# Designing a minibinder for a YkgJ family cysteine cluster protein

The target is a YkgJ family cysteine cluster protein from *Dissulfurirhabdus thermomarina*.

Target sequence: MTPAAPSIAEKIARAHALMARHGPALLADGEVRDLLARYREEVARTRDLMRRLGVVALCARCAERTPGGTCCGEGIEDWYDEYLLLLNLLLETPIPEESALPGHCRFLGPAGCRLTARHDFCVNYLCHRVPESLAPAAHARLQAQNGAELFLAWRLERLVRERLGWRPG

Starting minibinder, the first current lead: MKELVLKLVKLFASGSQDWDEIEKLAKQLVEYIPDEKEAFLAMLNIKMLVDRAAEKYGSYKTVSSNPEIIKKLAEKAEKIVEEFMK

Co-folded model of the target and the binder:
């Protein structure tokens, strides 16, 4: 009935087209540049906190025990739209076009996700093993930091869409 | 508030990544949690609740197709919103 949903390859192509057509203007926009910089800082804080709390190590051990069963499973890449992918291009992060780890999300690499601006599920989801391994205060800190990163990602995407003439609704 | 929360739970349980619809519902949530950032955080907590249910029951489809699971999630989601209203 309706045309098939665009493939991830089509969405990647759309993101590159948006970058080529609008990227220079977006990067010259002071408000966009400022929000990109703030977003980069929050991404770094999230990554540092995940590492310091042992969550990176916990998830790595989980992946070793459950090949193909990690949270970064095959098909998660289909949840990305061209605007989230465009954010990565604006952040100077290349978009992987080929899988590096068969049976997993296209964007997963040997050292973790190859994207900077990740889908909210990828940032926000903490499987049951994480709260079981963290003190309640540490868990709350991690949730708050994940939220801080994602709030800026949402504000940044809204701003970019606005500059592109997109209207909600 | 119950109707809005139920819509959010159902949307997240469908596995939808439609941020336009999510944004519409999030704006309505501001009527209860006036701080936009706090409303966004409440929404993320509801999404995590649903995501964990999908893991527990094996799929988003199982969660979205079971009215009793949806009802329980909606009740928990209401409490999340109430916590942020304080």
């Amino acid at each position: 009935m309706t045309p098939a949903a665009p493939s991830i390859a089509e969405k990647i192509a759309r993101a590159h087209a948006l970058m080529a057509r609008h990227g220079p203007a977006l990067l010259a926009d002071g408000e966009v540049r400022d929000l990109l910089a703030r977003y980069r800082e929050e991404v770094a804080r999230t990554r540092d906190l995940m590492r310091r709390l042992g969550v990176v190590a916990l998830c790595a051990r989980c992946a070793e025990r459950t090949p193909g069963g990690t949270c970064c499973g095959e098909g998660i890449e289909d949840w990305y739209d061209e605007y989230l992918l465009l954010l990565n291009l604006l952040l100077e992060t290349p978009i992987p076009e080929e899988s590096a780890l068969p049976g997993h999300c296209r964007f997963l690499g040997p050292a973790g996700c190859r994207l900077t601006a990740r889908h909210d599920f990828c940032v926000n989801y903490l499987c049951h093993r994480v709260p079981e391994s963290l003190a309640p205060a540490a868990h709350a800190r991690l949730q708050a930091q994940n939220g801080a990163e994602l709030f800026l990602a949402w504000r940044l995407e809204r701003l970019v869409r606005e500059r592109l003439g997109w209207r909600p609704g | 508030m119950k109707e809005l929360v139920l819509k959010l739970v159902k949307l997240f349980a469908s596995g939808s990544q439609d941020w336009d619809e999510i944004e519409k519902l999030a704006k309505q949530l501001v009527e209860y949690i006036p701080d936009e950032k706090e409303a966004f955080l409440a929404m993320l907590n509801i999404k995590m609740l649903v995501d964990r249910a999908a893991e527990k029951y094996g799929s988003y489809k199982t969660v979205s197709s079971n009215p009793e699971i949806i009802k329980k999630l909606a009740e928990k989601a209401e409490k999340i919103v109430e916590e942020f209203m304080k």

Every structure and every outcome below is a computed estimate drawn from predicted complexes; none of it has been measured in the laboratory.

## Helix 3 and helix 2 against F151, R158 and D120

Step 1 makes two substitutions in the binder's helix 3: F to V at position 40 and K to E at position 47. The pair is expected to reduce affinity greatly, so the starting design remains the current lead. In that lead, the binder's F40 lies against the target's L150, F151 and W154, while the binder's K47 forms a salt bridge with the target's D120. The variant has no dependable modelled placement, so its new contacts cannot be read. A likely reason is that valine offers less surface to the target's aromatic residues and glutamate brings a negative charge towards D120, though the pair does not show which change matters more.

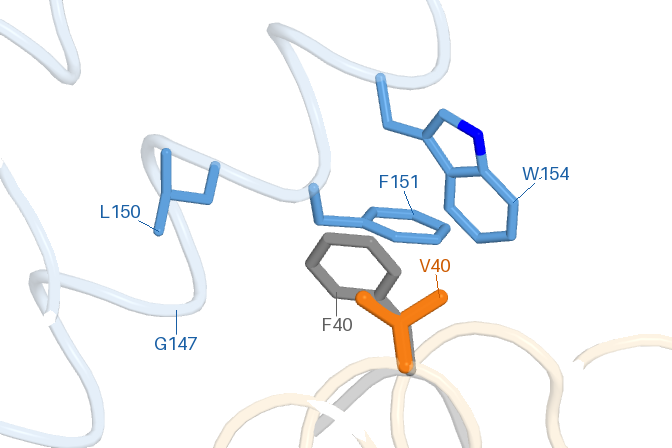
Close-up of F40V, with the variant laid onto the earlier design's pose, the old side chain in gray, the new one in orange and target residues G147, L150, F151 and W154 in blue. The close-ups each come from a single predicted structure, whose polar contacts are dashed; the text goes by what most predictions agree on, which may be fewer bonds.

Step 2 changes E to D at position 23, in the binder's helix 2, and E to Y at position 36, in its helix 3. The double variant ranks far lower than the current lead, which is kept. Both original glutamates form salt bridges with the target's R158, and E36 also rests against the target's F151. Aspartate keeps the negative charge on a shorter side chain, whereas tyrosine has no such charge to offer. Weaker pairing with R158 is therefore a plausible cause, but the model settles on no reliable pose and the two substitutions are not separated.

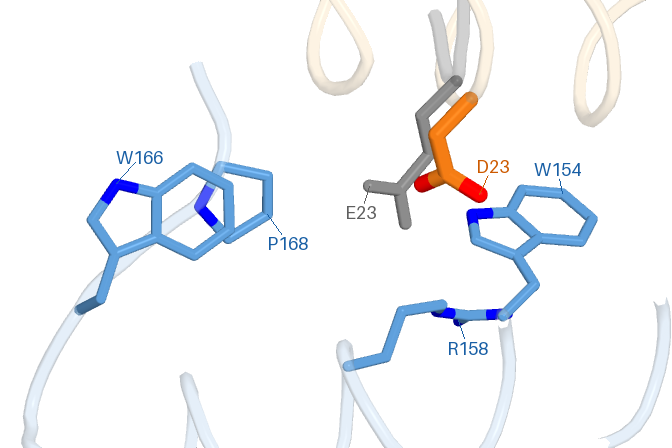
Close-up of E23D, laid onto the earlier design's pose, with target residues W154, R158, W166 and P168.

Step 3 substitutes K to D at position 47 in the binder's helix 3. This single change is predicted to bind more weakly, by a plain margin, and the current lead stands. The lysine it replaces contacts the target's D120 and forms a salt bridge with it. Aspartate reverses the charge, so repulsion from D120 probably contributes. No trustworthy placement is available to show where the new side chain goes.

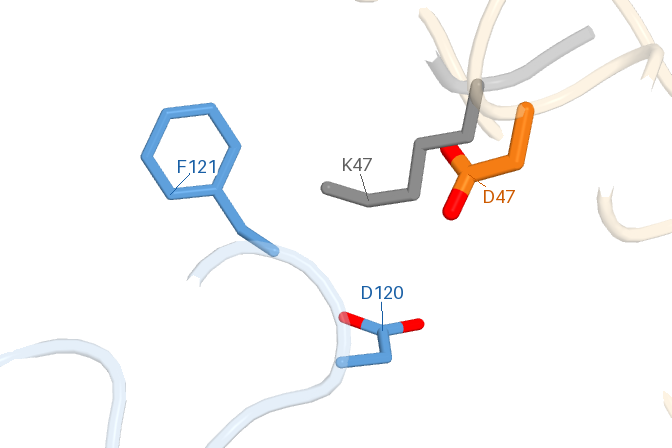
Close-up of K47D, with target residues D120 and F121.

## The Y125–L126 loop and the W79 contact

Step 4 replaces R with Q at position 52, also in the binder's helix 3. The predicted effect is strongly negative, and the substitution is not carried forward. In the current lead, the binder's R52 sits against the target's Y125, and its side chain hydrogen bonds to the backbone of the target's L126. Glutamine is polar but shorter and uncharged, and it lacks arginine's broad, flat end group. It may be unable to cover both contacts, although the variant's own pose is too uncertain to confirm this.

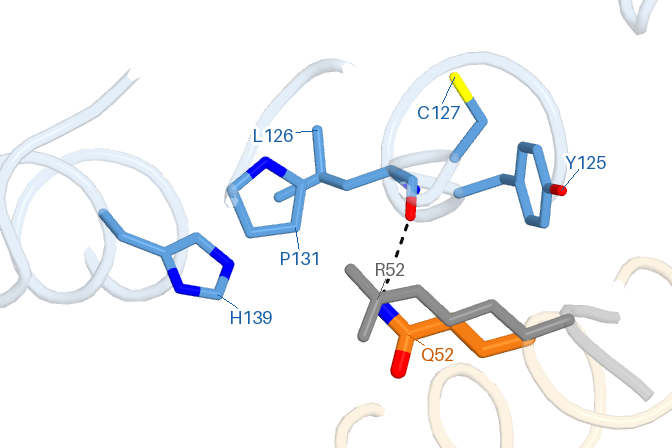
Close-up of R52Q, with target residues Y125, L126, C127, P131 and H139.

Step 5 moves to the binder's helix 4, with Y to M at position 60. The substitution is predicted to be highly deleterious, leaving the current lead unchanged. The binder's Y60 has one listed partner, the target's W79, and the contact is between two aromatic side chains. Methionine is hydrophobic and flexible but has no ring, which suggests that an aromatic residue suits W79 better. Here too, the modelled position of the variant is unreliable.

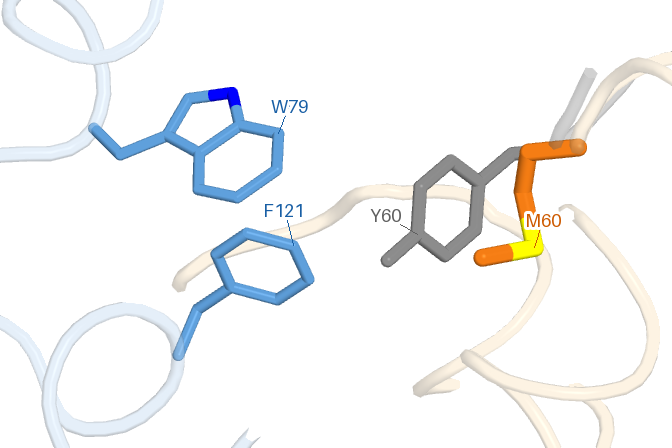
Close-up of Y60M, laid onto the earlier design's pose, with target residues W79 and F121.

## Along helix 3, from G147 to L126

Step 6 pairs L to D at position 44 with R to V at position 52, both in the binder's helix 3. Together they rank far below the current lead, which is retained. The binder's L44 touches the target's N124 and L150, and its backbone also hydrogen bonds to N124. Aspartate would put a charge where a hydrophobic side chain meets L150, and valine cannot supply the polar contact that R52 makes with the backbone of L126. Both losses may matter, but this pair cannot divide the blame, and the prediction gives no steady pose.

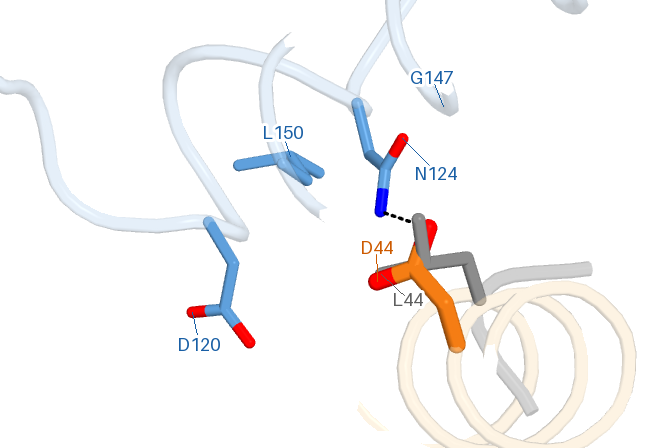
Close-up of L44D, with target residues D120, N124, G147 and L150.

Step 7 makes a like-charged swap in the binder's helix 3, K to R at position 37. It is expected to reduce affinity by a large margin, so the current lead keeps its lysine. That lysine lies against the target's F151. Arginine has the same positive charge and a bulkier end, yet the model finds no convincing placement for the variant. The listed contacts do not explain so large a drop.

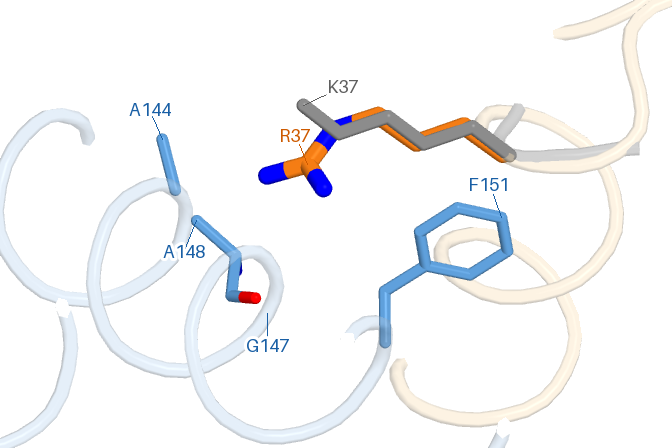
Close-up of K37R, laid onto the earlier design's pose, with target residues A144, G147, A148 and F151.

Step 8 exchanges M for I at position 48 of the binder's helix 3. The variant is predicted to bind much more weakly, and the current lead stays in place. The binder's M48 reaches the target's N124, Y125 and L126. Isoleucine is also hydrophobic, but it is shorter and branches close to the backbone. That change of shape may be the difficulty, though no dependable pose exists to test the idea.

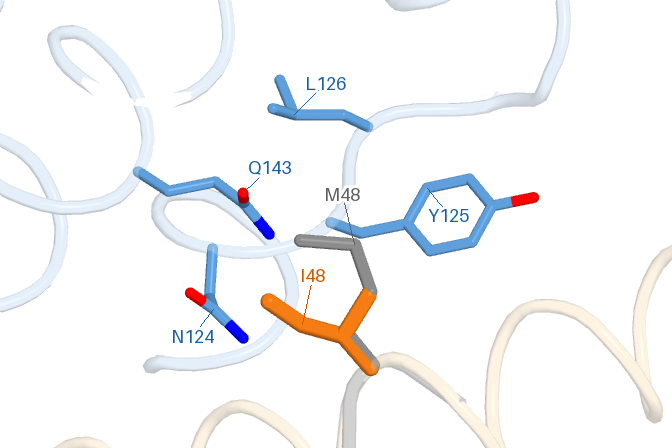
Close-up of M48I, laid onto the earlier design's pose, with target residues N124, Y125, L126 and Q143.

Step 9 puts N in place of L at position 41, in the binder's helix 3. The substitution is predicted to be beneficial by a plain margin, and this variant becomes the current lead. L41 sits against the target's G147, while N41 makes only marginal contact there. Elsewhere, the binder's D20 gains a salt bridge with the target's R158, N45 gains a hydrogen bond to Q143, and M48 now meets Q143; K47 loses its packing against D120. The new side chain's own contacts do not account for the gain, which may owe something to these shifts.

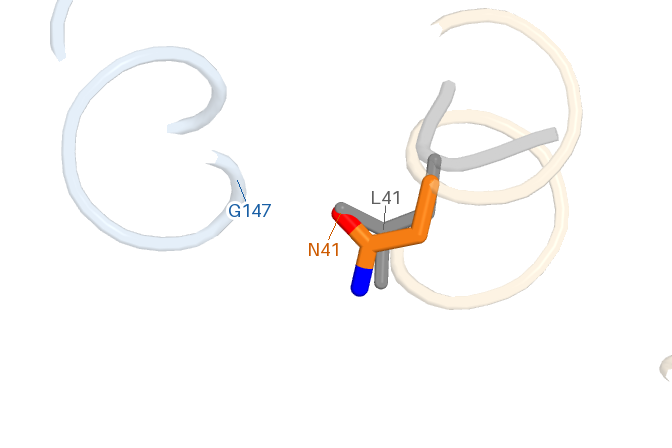
Close-up of L41N, with target residue G147.

Step 10 returns to position 52 of the binder with R to K. It ranks far lower than the current lead, and the arginine stays. In this lead, R52 still touches the target's Y125 and hydrogen bonds to the backbone of L126, and it also hydrogen bonds to the target's H139. Lysine keeps the positive charge but has a narrower end group with less capacity for several polar contacts at once. Charge alone therefore seems insufficient here, although the variant's placement is unresolved.

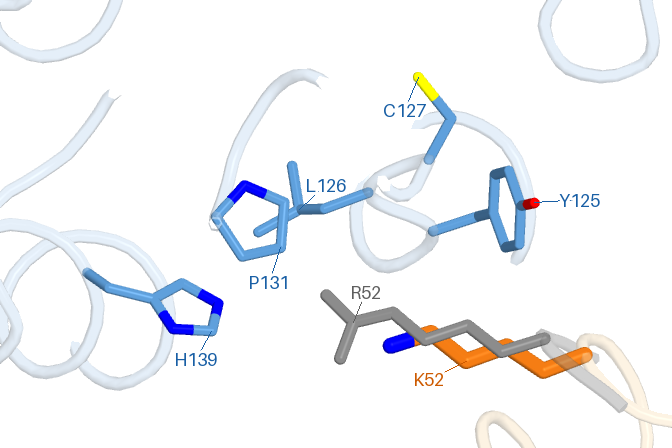
Close-up of R52K, with target residues Y125, L126, C127, P131 and H139.

Step 11 tests M to V at position 48 of the binder. The predicted effect is plainly negative, and the current lead is unchanged. M48 contacts the target's L126 and Q143, but V48 has only a slight contact with N124. The whole pose also shifts: the binder's W19 leaves D120, D20 loses its salt bridge with R158, and E23 no longer meets W154. Valine's short, branched side chain may fill this site poorly.

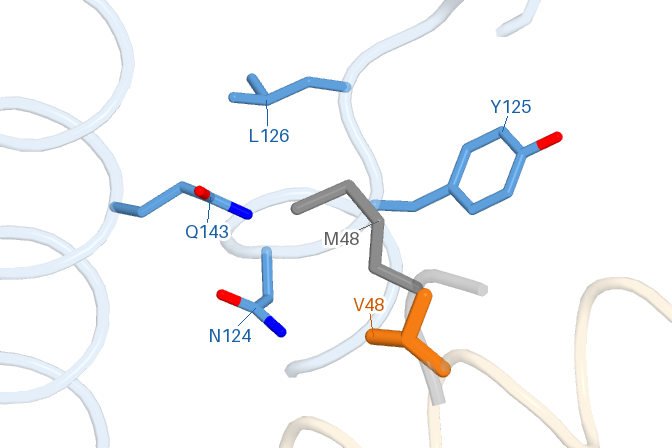
Close-up of M48V, with target residues N124, Y125, L126 and Q143.

Step 12 combines K to E at position 37 with M to Q at position 48, both in the binder's helix 3. The pair ranks higher by a plain margin and becomes the current lead. E37 still rests against the target's F151 but gives up A148. Q48 replaces methionine's contacts with side-chain hydrogen bonds to the backbone of N124 and to Q143. K47 regains its packing against D120, while N45 loses its bond to Q143 and R52 its bond to H139. Glutamine's polarity suits its new partners, but neither substitution can be credited alone.

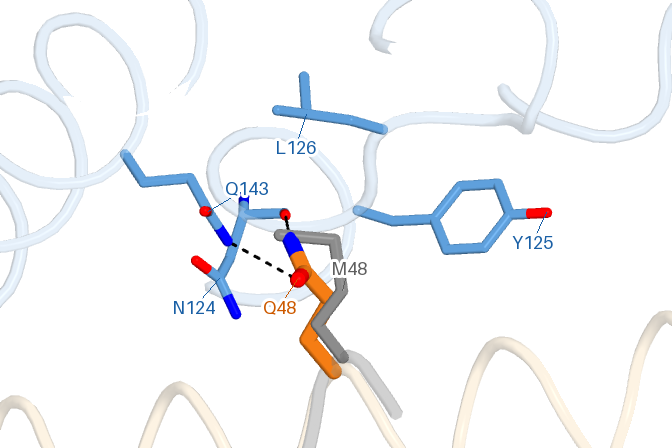
Close-up of M48Q, with target residues N124, Y125, L126 and Q143.

## Helix 2 at the W166 edge, D120 and D81

Step 13 joins D to R at position 20, in the binder's helix 2, with K to Q at position 47, in helix 3. The pair is predicted to be neutral, so it is not carried forward. D20 lies against the target's W166; R20 keeps that contact, adds P168 and G169, and hydrogen bonds to the backbone of R167. Q47, however, loses the salt bridge with D120 and makes only faint contact with D120, F121 and N124. The binder's Q17 also leaves W79. Gains at one site may offset losses at the other, but the pair cannot prove it.

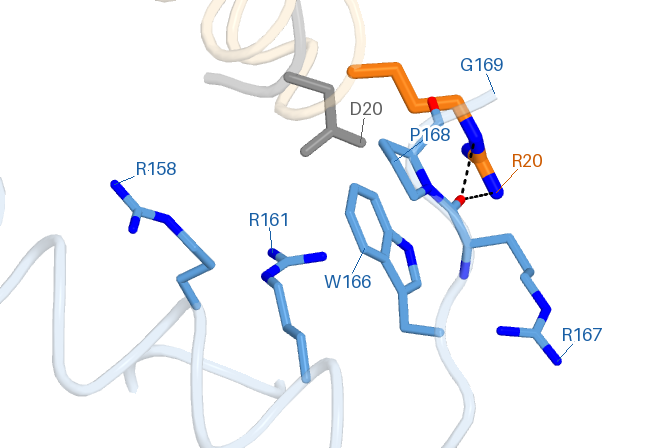
Close-up of D20R, with target residues R158, R161, W166, R167, P168 and G169.

Step 14 introduces two phenylalanines: K to F at position 27 in the binder's helix 2 and D to F at position 51 in its helix 3. The double variant is predicted to bind more weakly, a plain decline, and the current lead remains. K27 has no steady target contact, whereas F27 meets the target's W154 and R158. F51 keeps D51's contacts with F121 and Y125 and removes a negative charge near D120. Even so, the backbone hydrogen bond from L44 to N124 and the side-chain bond from Q48 to the backbone of N124 both disappear. Losing these polar contacts may outweigh the added hydrophobic surface, whichever substitution is responsible.

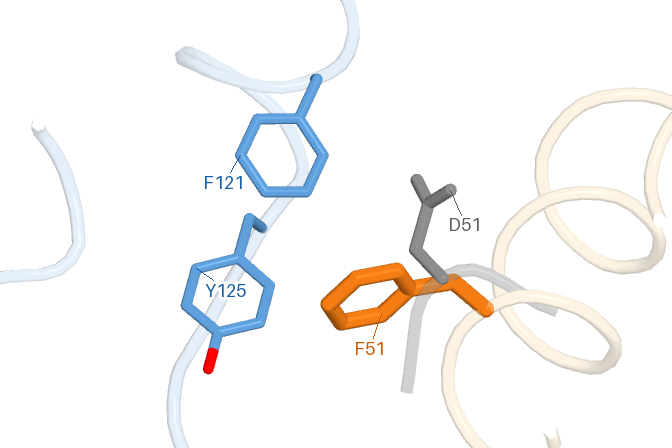
Close-up of D51F, with target residues F121 and Y125.

Step 15 tries D to V at position 20 of the binder on its own. It ranks about level with the current lead, which is kept. V20 retains the contact with the target's W166 and adds P168. Valine is uncharged and hydrophobic, so it can plausibly sit beside these residues without the aspartate's charge.

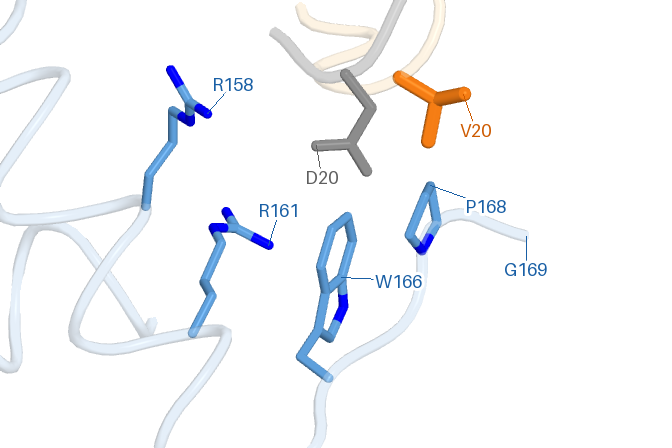
Close-up of D20V, with target residues R158, R161, W166, P168 and G169.

Step 16 pairs W to K at position 19, in the binder's helix 2, with M to H at position 43, in its helix 3. The pair is expected to enhance affinity by a plain margin and becomes the current lead. W19 contacts and hydrogen bonds to the target's D120; K19 instead contacts D81 and E157 and forms salt bridges with both. Position 43 has no steady target contact before or after. Opposite charges make K19 the more readable source of the gain, but H43 has not been tested separately.

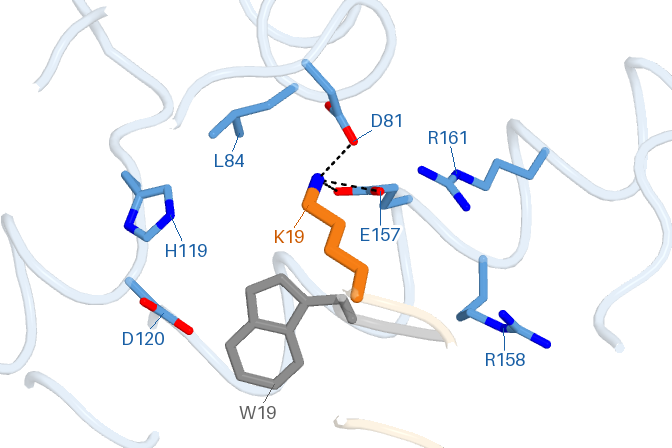
Close-up of W19K, with target residues D81, L84, H119, D120, E157, R158 and R161.

## The complete interface

The variant from step 16 is the overall best, and it ranks far higher than the starting design. It carries W19K, K37E, L41N, M43H and M48Q, and its interface is modelled with confidence.

Best design: MKELVLKLVKLFASGSQDKDEIEKLAKQLVEYIPDEEEAFNAHLNIKQLVDRAAEKYGSYKTVSSNPEIIKKLAEKAEKIVEEFMK

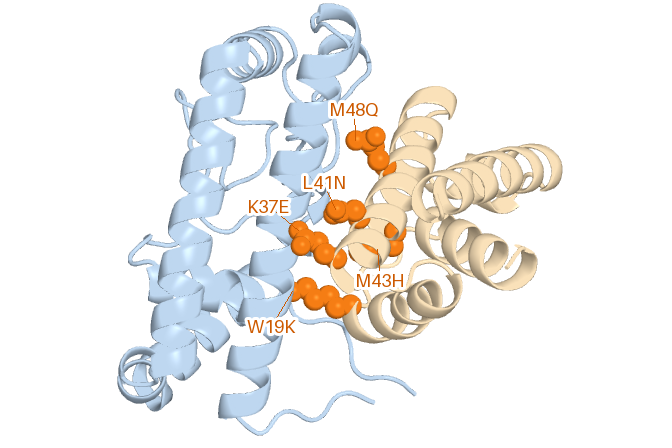
The whole final complex, with the target in pale blue, the binder in pale orange and the side chains that differ from the start shown as orange spheres.

## What this target wants from a binder

The predictions most clearly favor arginine at position 52 of the binder, facing the target's Y125 and the backbone of L126. Glutamine and lysine each fail alone, and valine fails as part of a pair. An aromatic residue at position 60 is favored beside the target's W79, on the evidence of one substitution.

Near the target's D120, position 47 favors a positive side chain. Aspartate is unfavorable alone and glutamate fares badly in a pair, while neutral glutamine is tolerated alongside D20R. Lysine at position 19 offers matching charge to D81 and E157, although its benefit is not separated from M43H. Around R158, the predictions favor keeping the glutamates at positions 23 and 36, but those two were changed only together.

Large hydrophobic side chains at positions 40 and 44 suit the surface around L150, with F40 also meeting F151 and W154; the evidence against replacing them comes only from pairs. Position 48 favors a long, unbranched side chain: isoleucine and valine rank lower, while glutamine appears in a favorable pair. At position 37, glutamate belongs to that same pair and arginine is disfavored, for reasons the contacts leave open. Asparagine is favored at position 41, where little direct contact is needed.

Position 20 is more forgiving, since valine alone and arginine in a pair both leave the ranking about level. What the predictions advise against is placing like charges beside D120, trimming the arginine at position 52, or adding hydrophobic bulk at positions 27 and 51 together at the expense of polar contacts with N124.